Q: A tyrosine on the target, an Rrf2 family transcriptional regulator from Bacillota, lies against two helices of a 70-residue minibinder.

The target sequence is MKISTKGRYGLRALLDLAVHSRGEHVPLSNIAERQNISENYLEQVFSALRKAGIINSVKGAQGGYVLADRAAEIKVGTILRVLEGDLSVANEELPQEGGVSIQECIQVKVWDQMTERINELVDSLTLEDLVHEYNVMSGHSGIMYYI

The starting binder is DDDFFAQFANNKNLLLDIKVVADELGEDAEEVARAYKSKSRDELEAYFRQNGLDEADIQFALSVYDKYFQ

Folding the sequences together gives this model.
């Protein structure tokens, strides 16, 4: 499985929105500039996210975006499935035979298990988890008074 | 040519748009930029389709041509 440009750029831009929103709309141009991503491309990506109900747009002089839900309610897996479709490692149709094939054994014991763990991982993470981890890693957690 | 890459340095939006297309193709940006310089719009569409871009990615890539090359 390979995460596409749409998936990678979309997740980066959506995390940027979550980090900078502070309850207000964020212009797409600001996200594009901070992330060094084509604004025209992000327009297409954010259109998909809006149609899926992950973000809302607001009309105005500059336009803007906001999360449609609290970041804690938005799973990373949900975001990636909107952008990538099914998150599976391999999808080969198995031969119809009178016994278990080697291909079937590998499908069940390797590819299906890898797929399961990928989905468990991304469904265990929320956008709020990513915001928190970014703040910790960048030193923006904001509390430094344990004496 | 070096003149074309100087144009990249002077046009961040062009560079970023080319980088998206290069990323989608799995090619470096210089090779993609050369394709834009040397091919017609119809040739570019065929090039993108032969390289497996879906319709949405092809439309974005052609919009880059329309904006910066014709």

What surrounds that tyrosine?

A: It is Y41, which shares the target site with T5, K6, R8, Y9, N40 and Q44 in helices, and N36, I37 and S38 in a loop. The structures and changes in binding described here are all computed, not measured. Each design is compared with the parent sequence, the best one so far.

Q: Binder F60, in helix 5, rests against target N40, Y41 and Q44. Does binding get worse or better with F60N?

A: Far worse, the prediction says, and no reliable bound structure emerges. A small polar amide probably cannot replace the ring's broad contact.

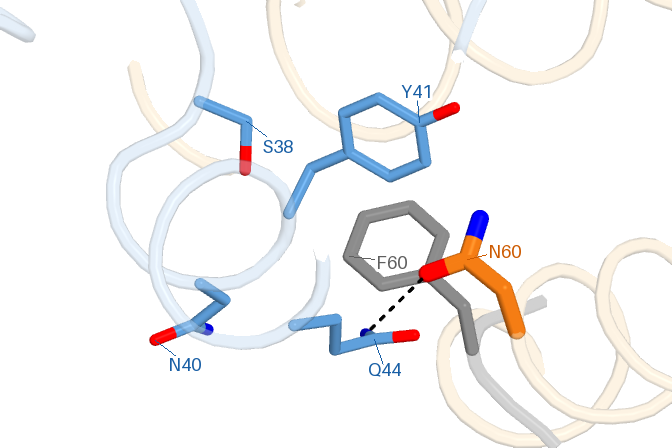
F60N is shown with the old side chain in gray, the new one in orange, and target S38, N40, Y41 and Q44 in blue. These views use one predicted model apiece and draw its polar contacts as dashes; some don't hold up in repeat predictions, and the text doesn't count them.

Q: Binder L16, in helix 2, lies against N36 and S38 of the target loop. How does L16H affect the thermodynamic favourability of binding?

A: It is predicted to go down. The binder's placement becomes uncertain, perhaps because a flat, polar ring fits the loop less well than leucine.

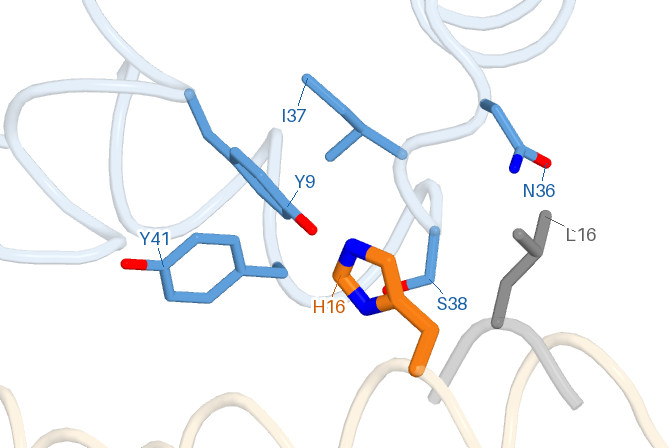
L16H is shown with target Y9, N36, I37, S38 and Y41.

Q: Binder K67, in helix 5, only grazes target N40. How does K67H stack up against the parent sequence?

A: Behind it in predicted binding, with no dependable model of the complex. So faint an original contact does not explain the loss.

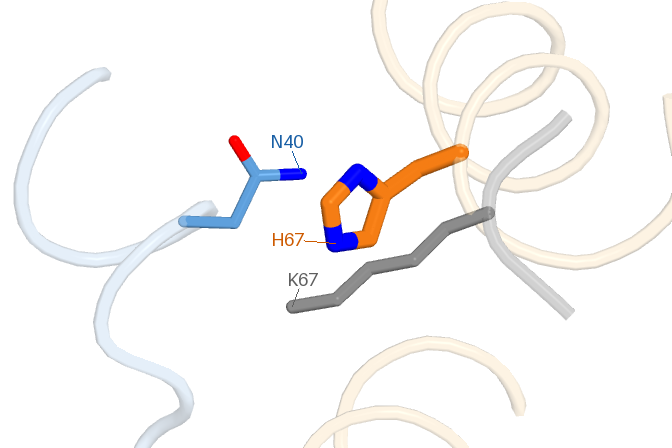
K67H is shown beside target N40.

Q: Which direction does binding move with L16Y, replacing the leucine that meets target N36 and S38?

A: Downward, by prediction. The new contacts cannot be assigned, but tyrosine may be too bulky to sit against the loop.

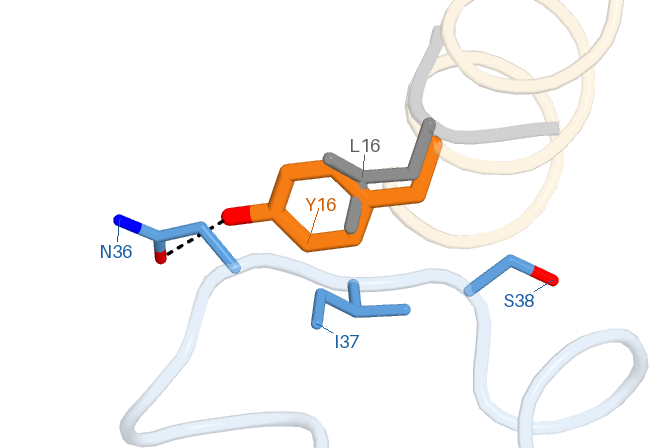
L16Y is shown with target N36, I37 and S38.

Q: Will F60G, at the ring touching target N40, Y41 and Q44, let the binder engage more strongly?

A: No, it is expected to engage far less strongly, and the model settles on no clear arrangement. Glycine removes the packing surface and may also loosen helix 5.

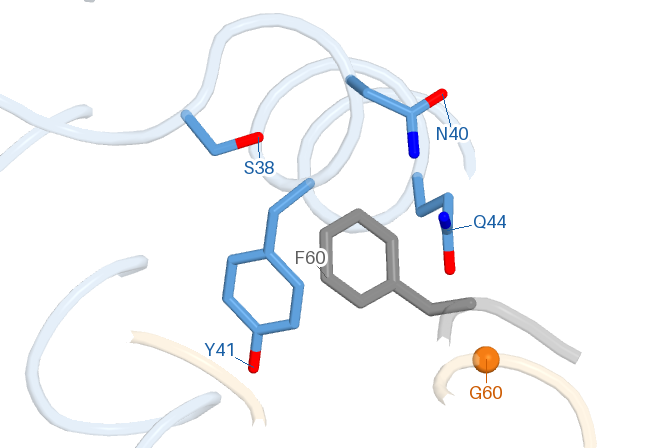
F60G is shown with target S38, N40, Y41 and Q44.

Q: L16M puts methionine where leucine contacts target N36 and S38. Is binding worse or better?

A: Worse, according to the prediction, with the binding geometry unresolved. Since methionine is also hydrophobic, the three substitutions here suggest that leucine's compact, branched shape matters.

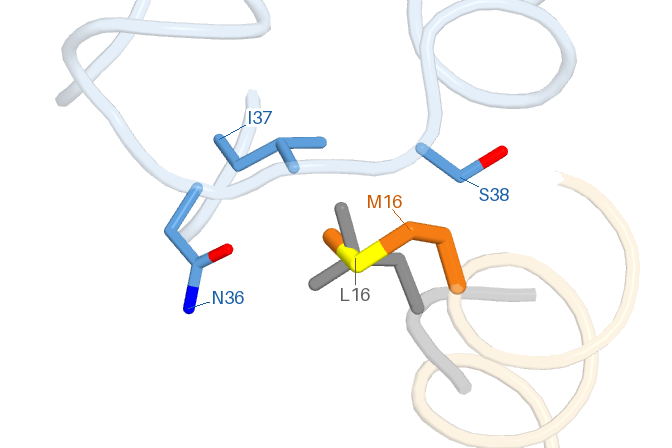
L16M is shown with target N36, I37 and S38.

Q: F60W enlarges the ring facing target N40, Y41 and Q44. What happens to the favourability of binding?

A: It is essentially unaffected in the model. Tryptophan keeps the packing against Y41 and Q44, though not N40, so either aromatic ring seems to cover enough surface. The parent sequence retains F60.

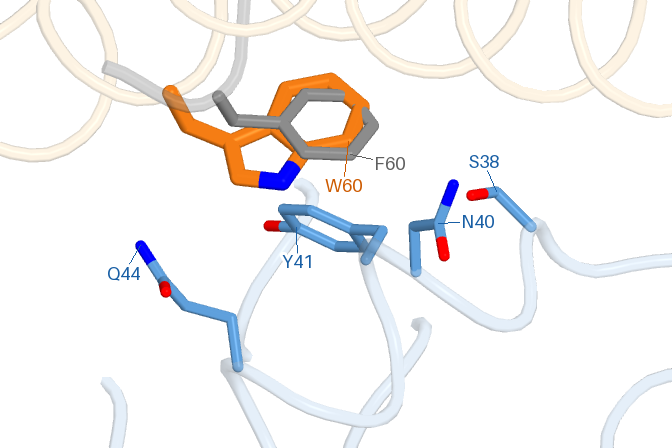
F60W is shown with target S38, N40, Y41 and Q44.

Q: Binder V20, in helix 2, nestles against target Y9 and Y41. How does V20A compare with the parent sequence?

A: It falls behind in computed binding and cannot be placed with confidence. Alanine is probably too short to fill the space beside both tyrosines.

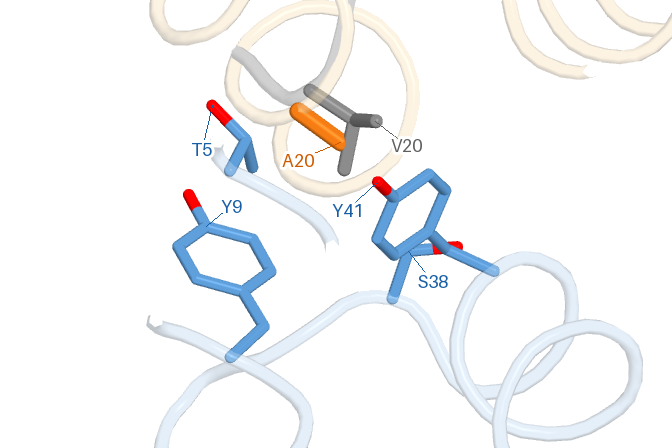
V20A is shown with target T5, Y9, S38 and Y41.

Q: Binder A56, in helix 5, just brushes target Q44. Which way does binding move with A56I?

A: Nowhere; the prediction stays about flat, and the substitution is not kept. Isoleucine leans on target K6, while binder E24 gains hydrogen bonds to target T5 and binder D23 loses its hold on that threonine. These changes may offset one another.

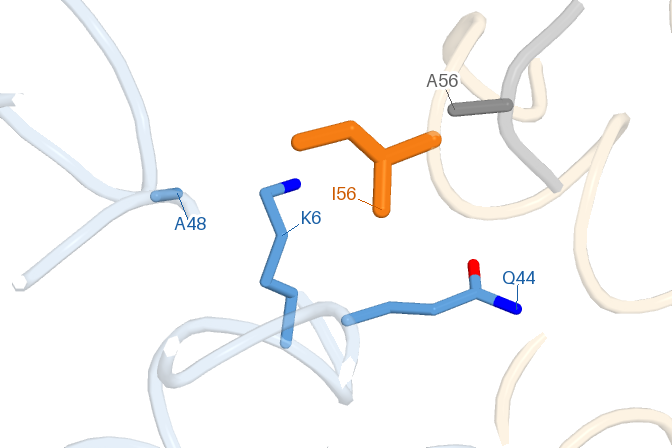
A56I is shown with target K6, Q44 and A48.

Q: Binder D17, in helix 2, hydrogen-bonds to target S38. Will D17P make the binder engage more strongly?

A: No, less strongly, as modelled, and with no trustworthy bound arrangement. Proline cannot make that side-chain hydrogen bond and tends to distort helices, so either effect could contribute.

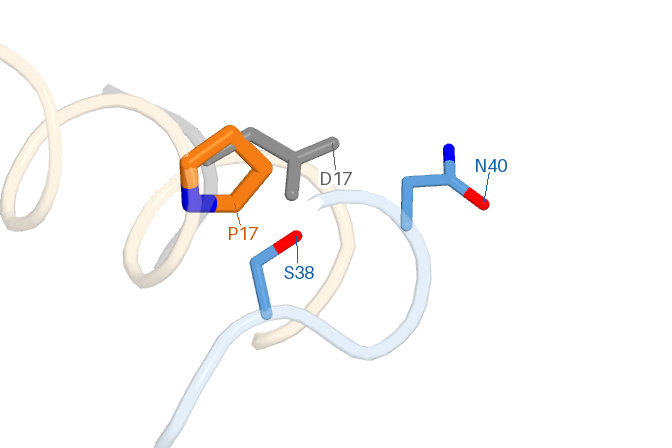
D17P is shown with target S38 and N40.

Q: Does binding get worse or better with A56E, at the alanine that skims target Q44?

A: Better, the prediction says, and A56E enters the parent sequence. The glutamate forms a salt bridge with target K6. Isoleucine reaches the same lysine without benefit, which suggests that the complementary charge is what helps.

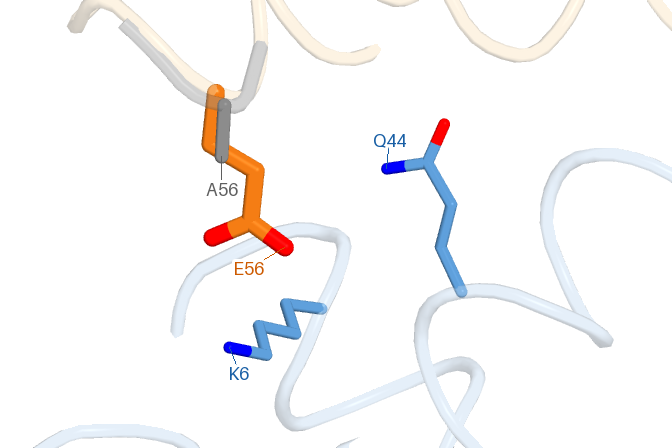
A56E is shown with target K6 and Q44.

Q: Binder E24, in helix 2, sits against target T5. How does E24M affect the favourability of binding?

A: It goes up by a large predicted margin, so the parent sequence now carries A56E+E24M. M24 touches both T5 and Y41 of the target, and its backbone hydrogen-bonds to T5. Binder D17 also gains a hydrogen bond to target N40, and binder D23 gains contact with target Y9. A flexible nonpolar chain probably suits the tyrosine surface better than a carboxylate does, and may help seat the whole helix.

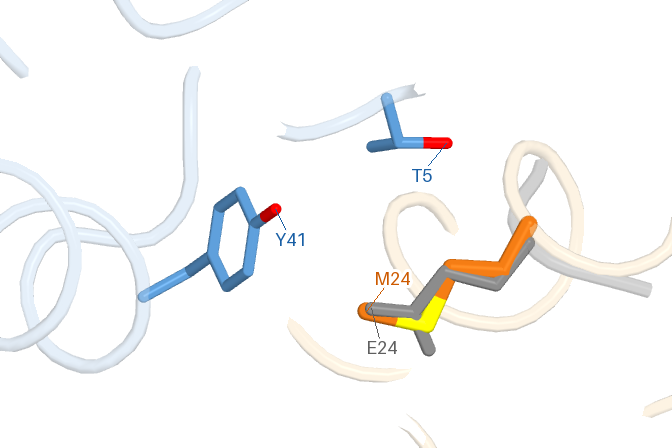
E24M is shown with target T5 and Y41.

Q: Binder D23, in helix 2, contacts target T5 and Y9, with a hydrogen bond to T5 and a salt bridge to target R8. How does D23E stack up against the parent sequence?

A: Behind it in predicted binding. The salt bridge and its own T5 packing survive, but the hydrogen bond and Y9 contact disappear, and binder M24 stops packing against T5. The charge is unchanged, so the extra methylene probably upsets the fit.

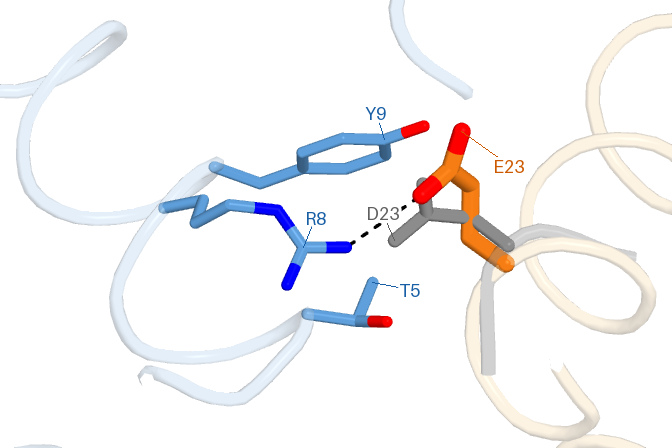
D23E is shown with target T5, R8 and Y9.

Q: Binder A9, in helix 1, has no consistent contact with the target. Which direction does binding move with A9L?

A: It stays roughly flat in the model, so A9 remains. Leucine makes no lasting contact either. The hydrogen bond from binder D17 to target N40 is lost, hinting that this bond contributes little.

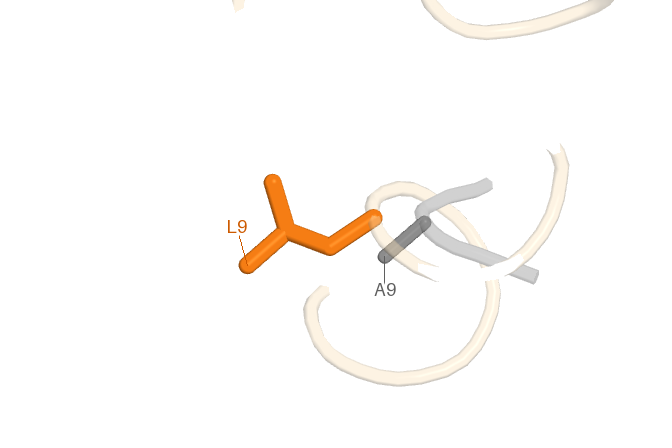
A9L is shown with no target residue close enough to draw.

Q: Binder M24 touches target T5 and Y41, with a backbone hydrogen bond to T5. Will M24N let the binder engage more strongly?

A: No, far less strongly, by prediction. Asparagine hydrogen-bonds to T5, but the packing against T5 and Y41 is gone, as is binder D23's contact with target Y9. Together with the glutamate comparison, this points to nonpolar packing as methionine's main contribution.

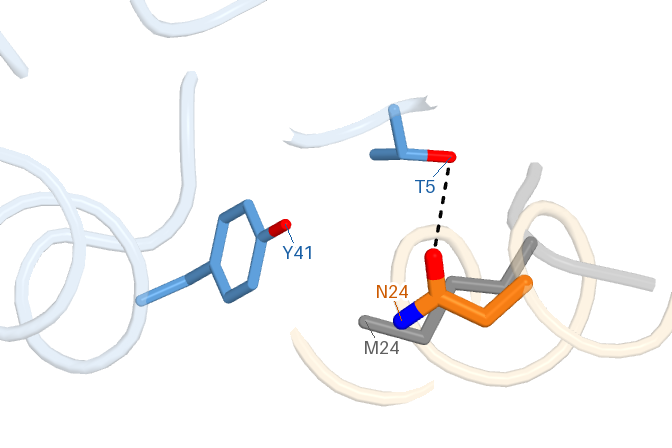
M24N is shown with target T5 and Y41.

Q: K37D reverses a charge in binder helix 3, at a position without stable target contacts. Is binding worse or better?

A: Most likely neither, going by the prediction, and K37 stays. Aspartate finds no partner on the target, presumably lying too far away for its charge to matter.

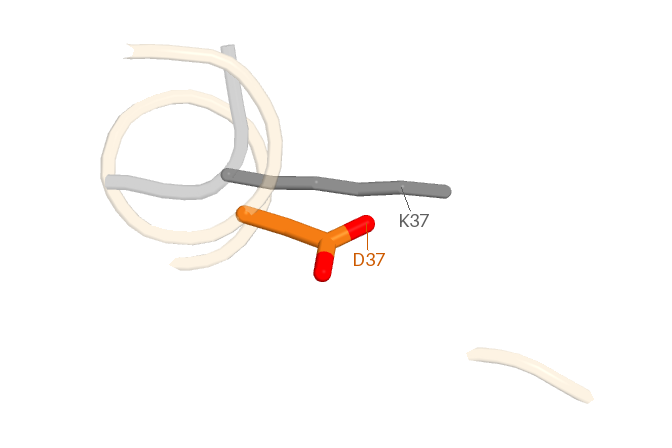
K37D is shown with no target residue nearby.

Q: V20Y replaces the binder valine beside target Y9 and Y41. What happens to the favourability of binding?

A: It is computed to drop steeply, leaving no convincing bound structure. Tyrosine probably crowds the two target rings. With alanine also unfavourable, the space seems to suit an intermediate size.

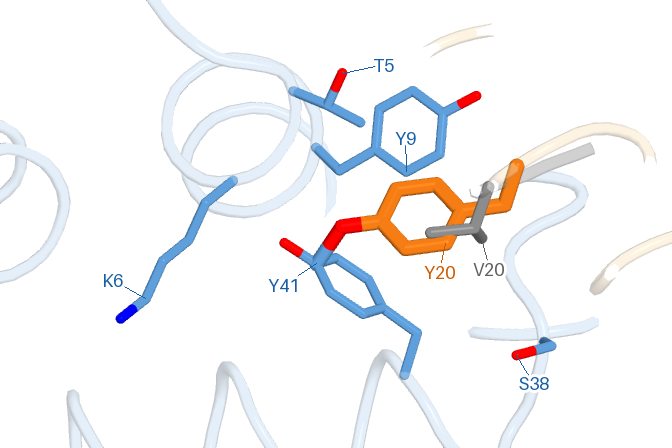
V20Y is shown with target T5, K6, Y9, S38 and Y41.

Q: Binder L15 is in helix 2 and makes no persistent target contact. How does L15Q compare with the parent sequence?

A: Roughly level in predicted binding, and it is not carried forward. Glutamine also stays out of the interface, which may explain the tolerance.

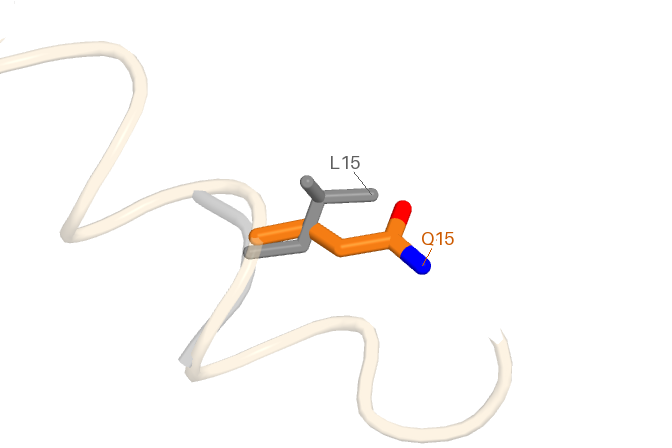
L15Q is shown with no target residue in drawing range.

Q: Which design is best overall?

A: The one with E24M+A56E, which has a confidently modelled interface and is predicted to bind far better than the starting binder.

Its sequence is DDDFFAQFANNKNLLLDIKVVADMLGEDAEEVARAYKSKSRDELEAYFRQNGLDEEDIQFALSVYDKYFQ

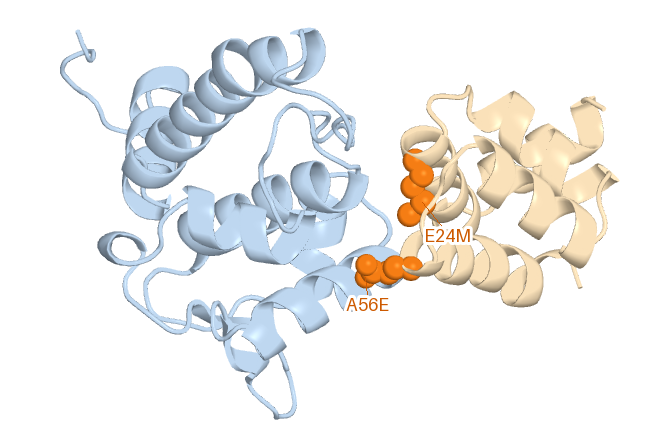
The final complex is shown with the target in pale blue, the binder in pale orange, and the E24M+A56E side chains as orange spheres.

Q: What does this target want from a binder?

A: The predictions favour nonpolar packing around target Y41, supplied by binder helices 2 and 5. That means an aromatic ring at binder position 60, either phenylalanine or tryptophan, a compact valine at 20 and methionine at 24, with leucine at 16 against the target loop.

Around that core, they favour well-placed acidic side chains: binder E56 for target K6, the shorter D23 for target R8 and T5, and binder D17 for target S38.

They argue against losing the ring at binder position 60, alanine or tyrosine at 20, glutamate or asparagine at 24, reshaping the side chain at 16, lengthening the one at 23, proline at 17 and, for unclear reasons, histidine at 67. The substitutions at 9, 15 and 37, outside the interface, leave predicted binding about where it is.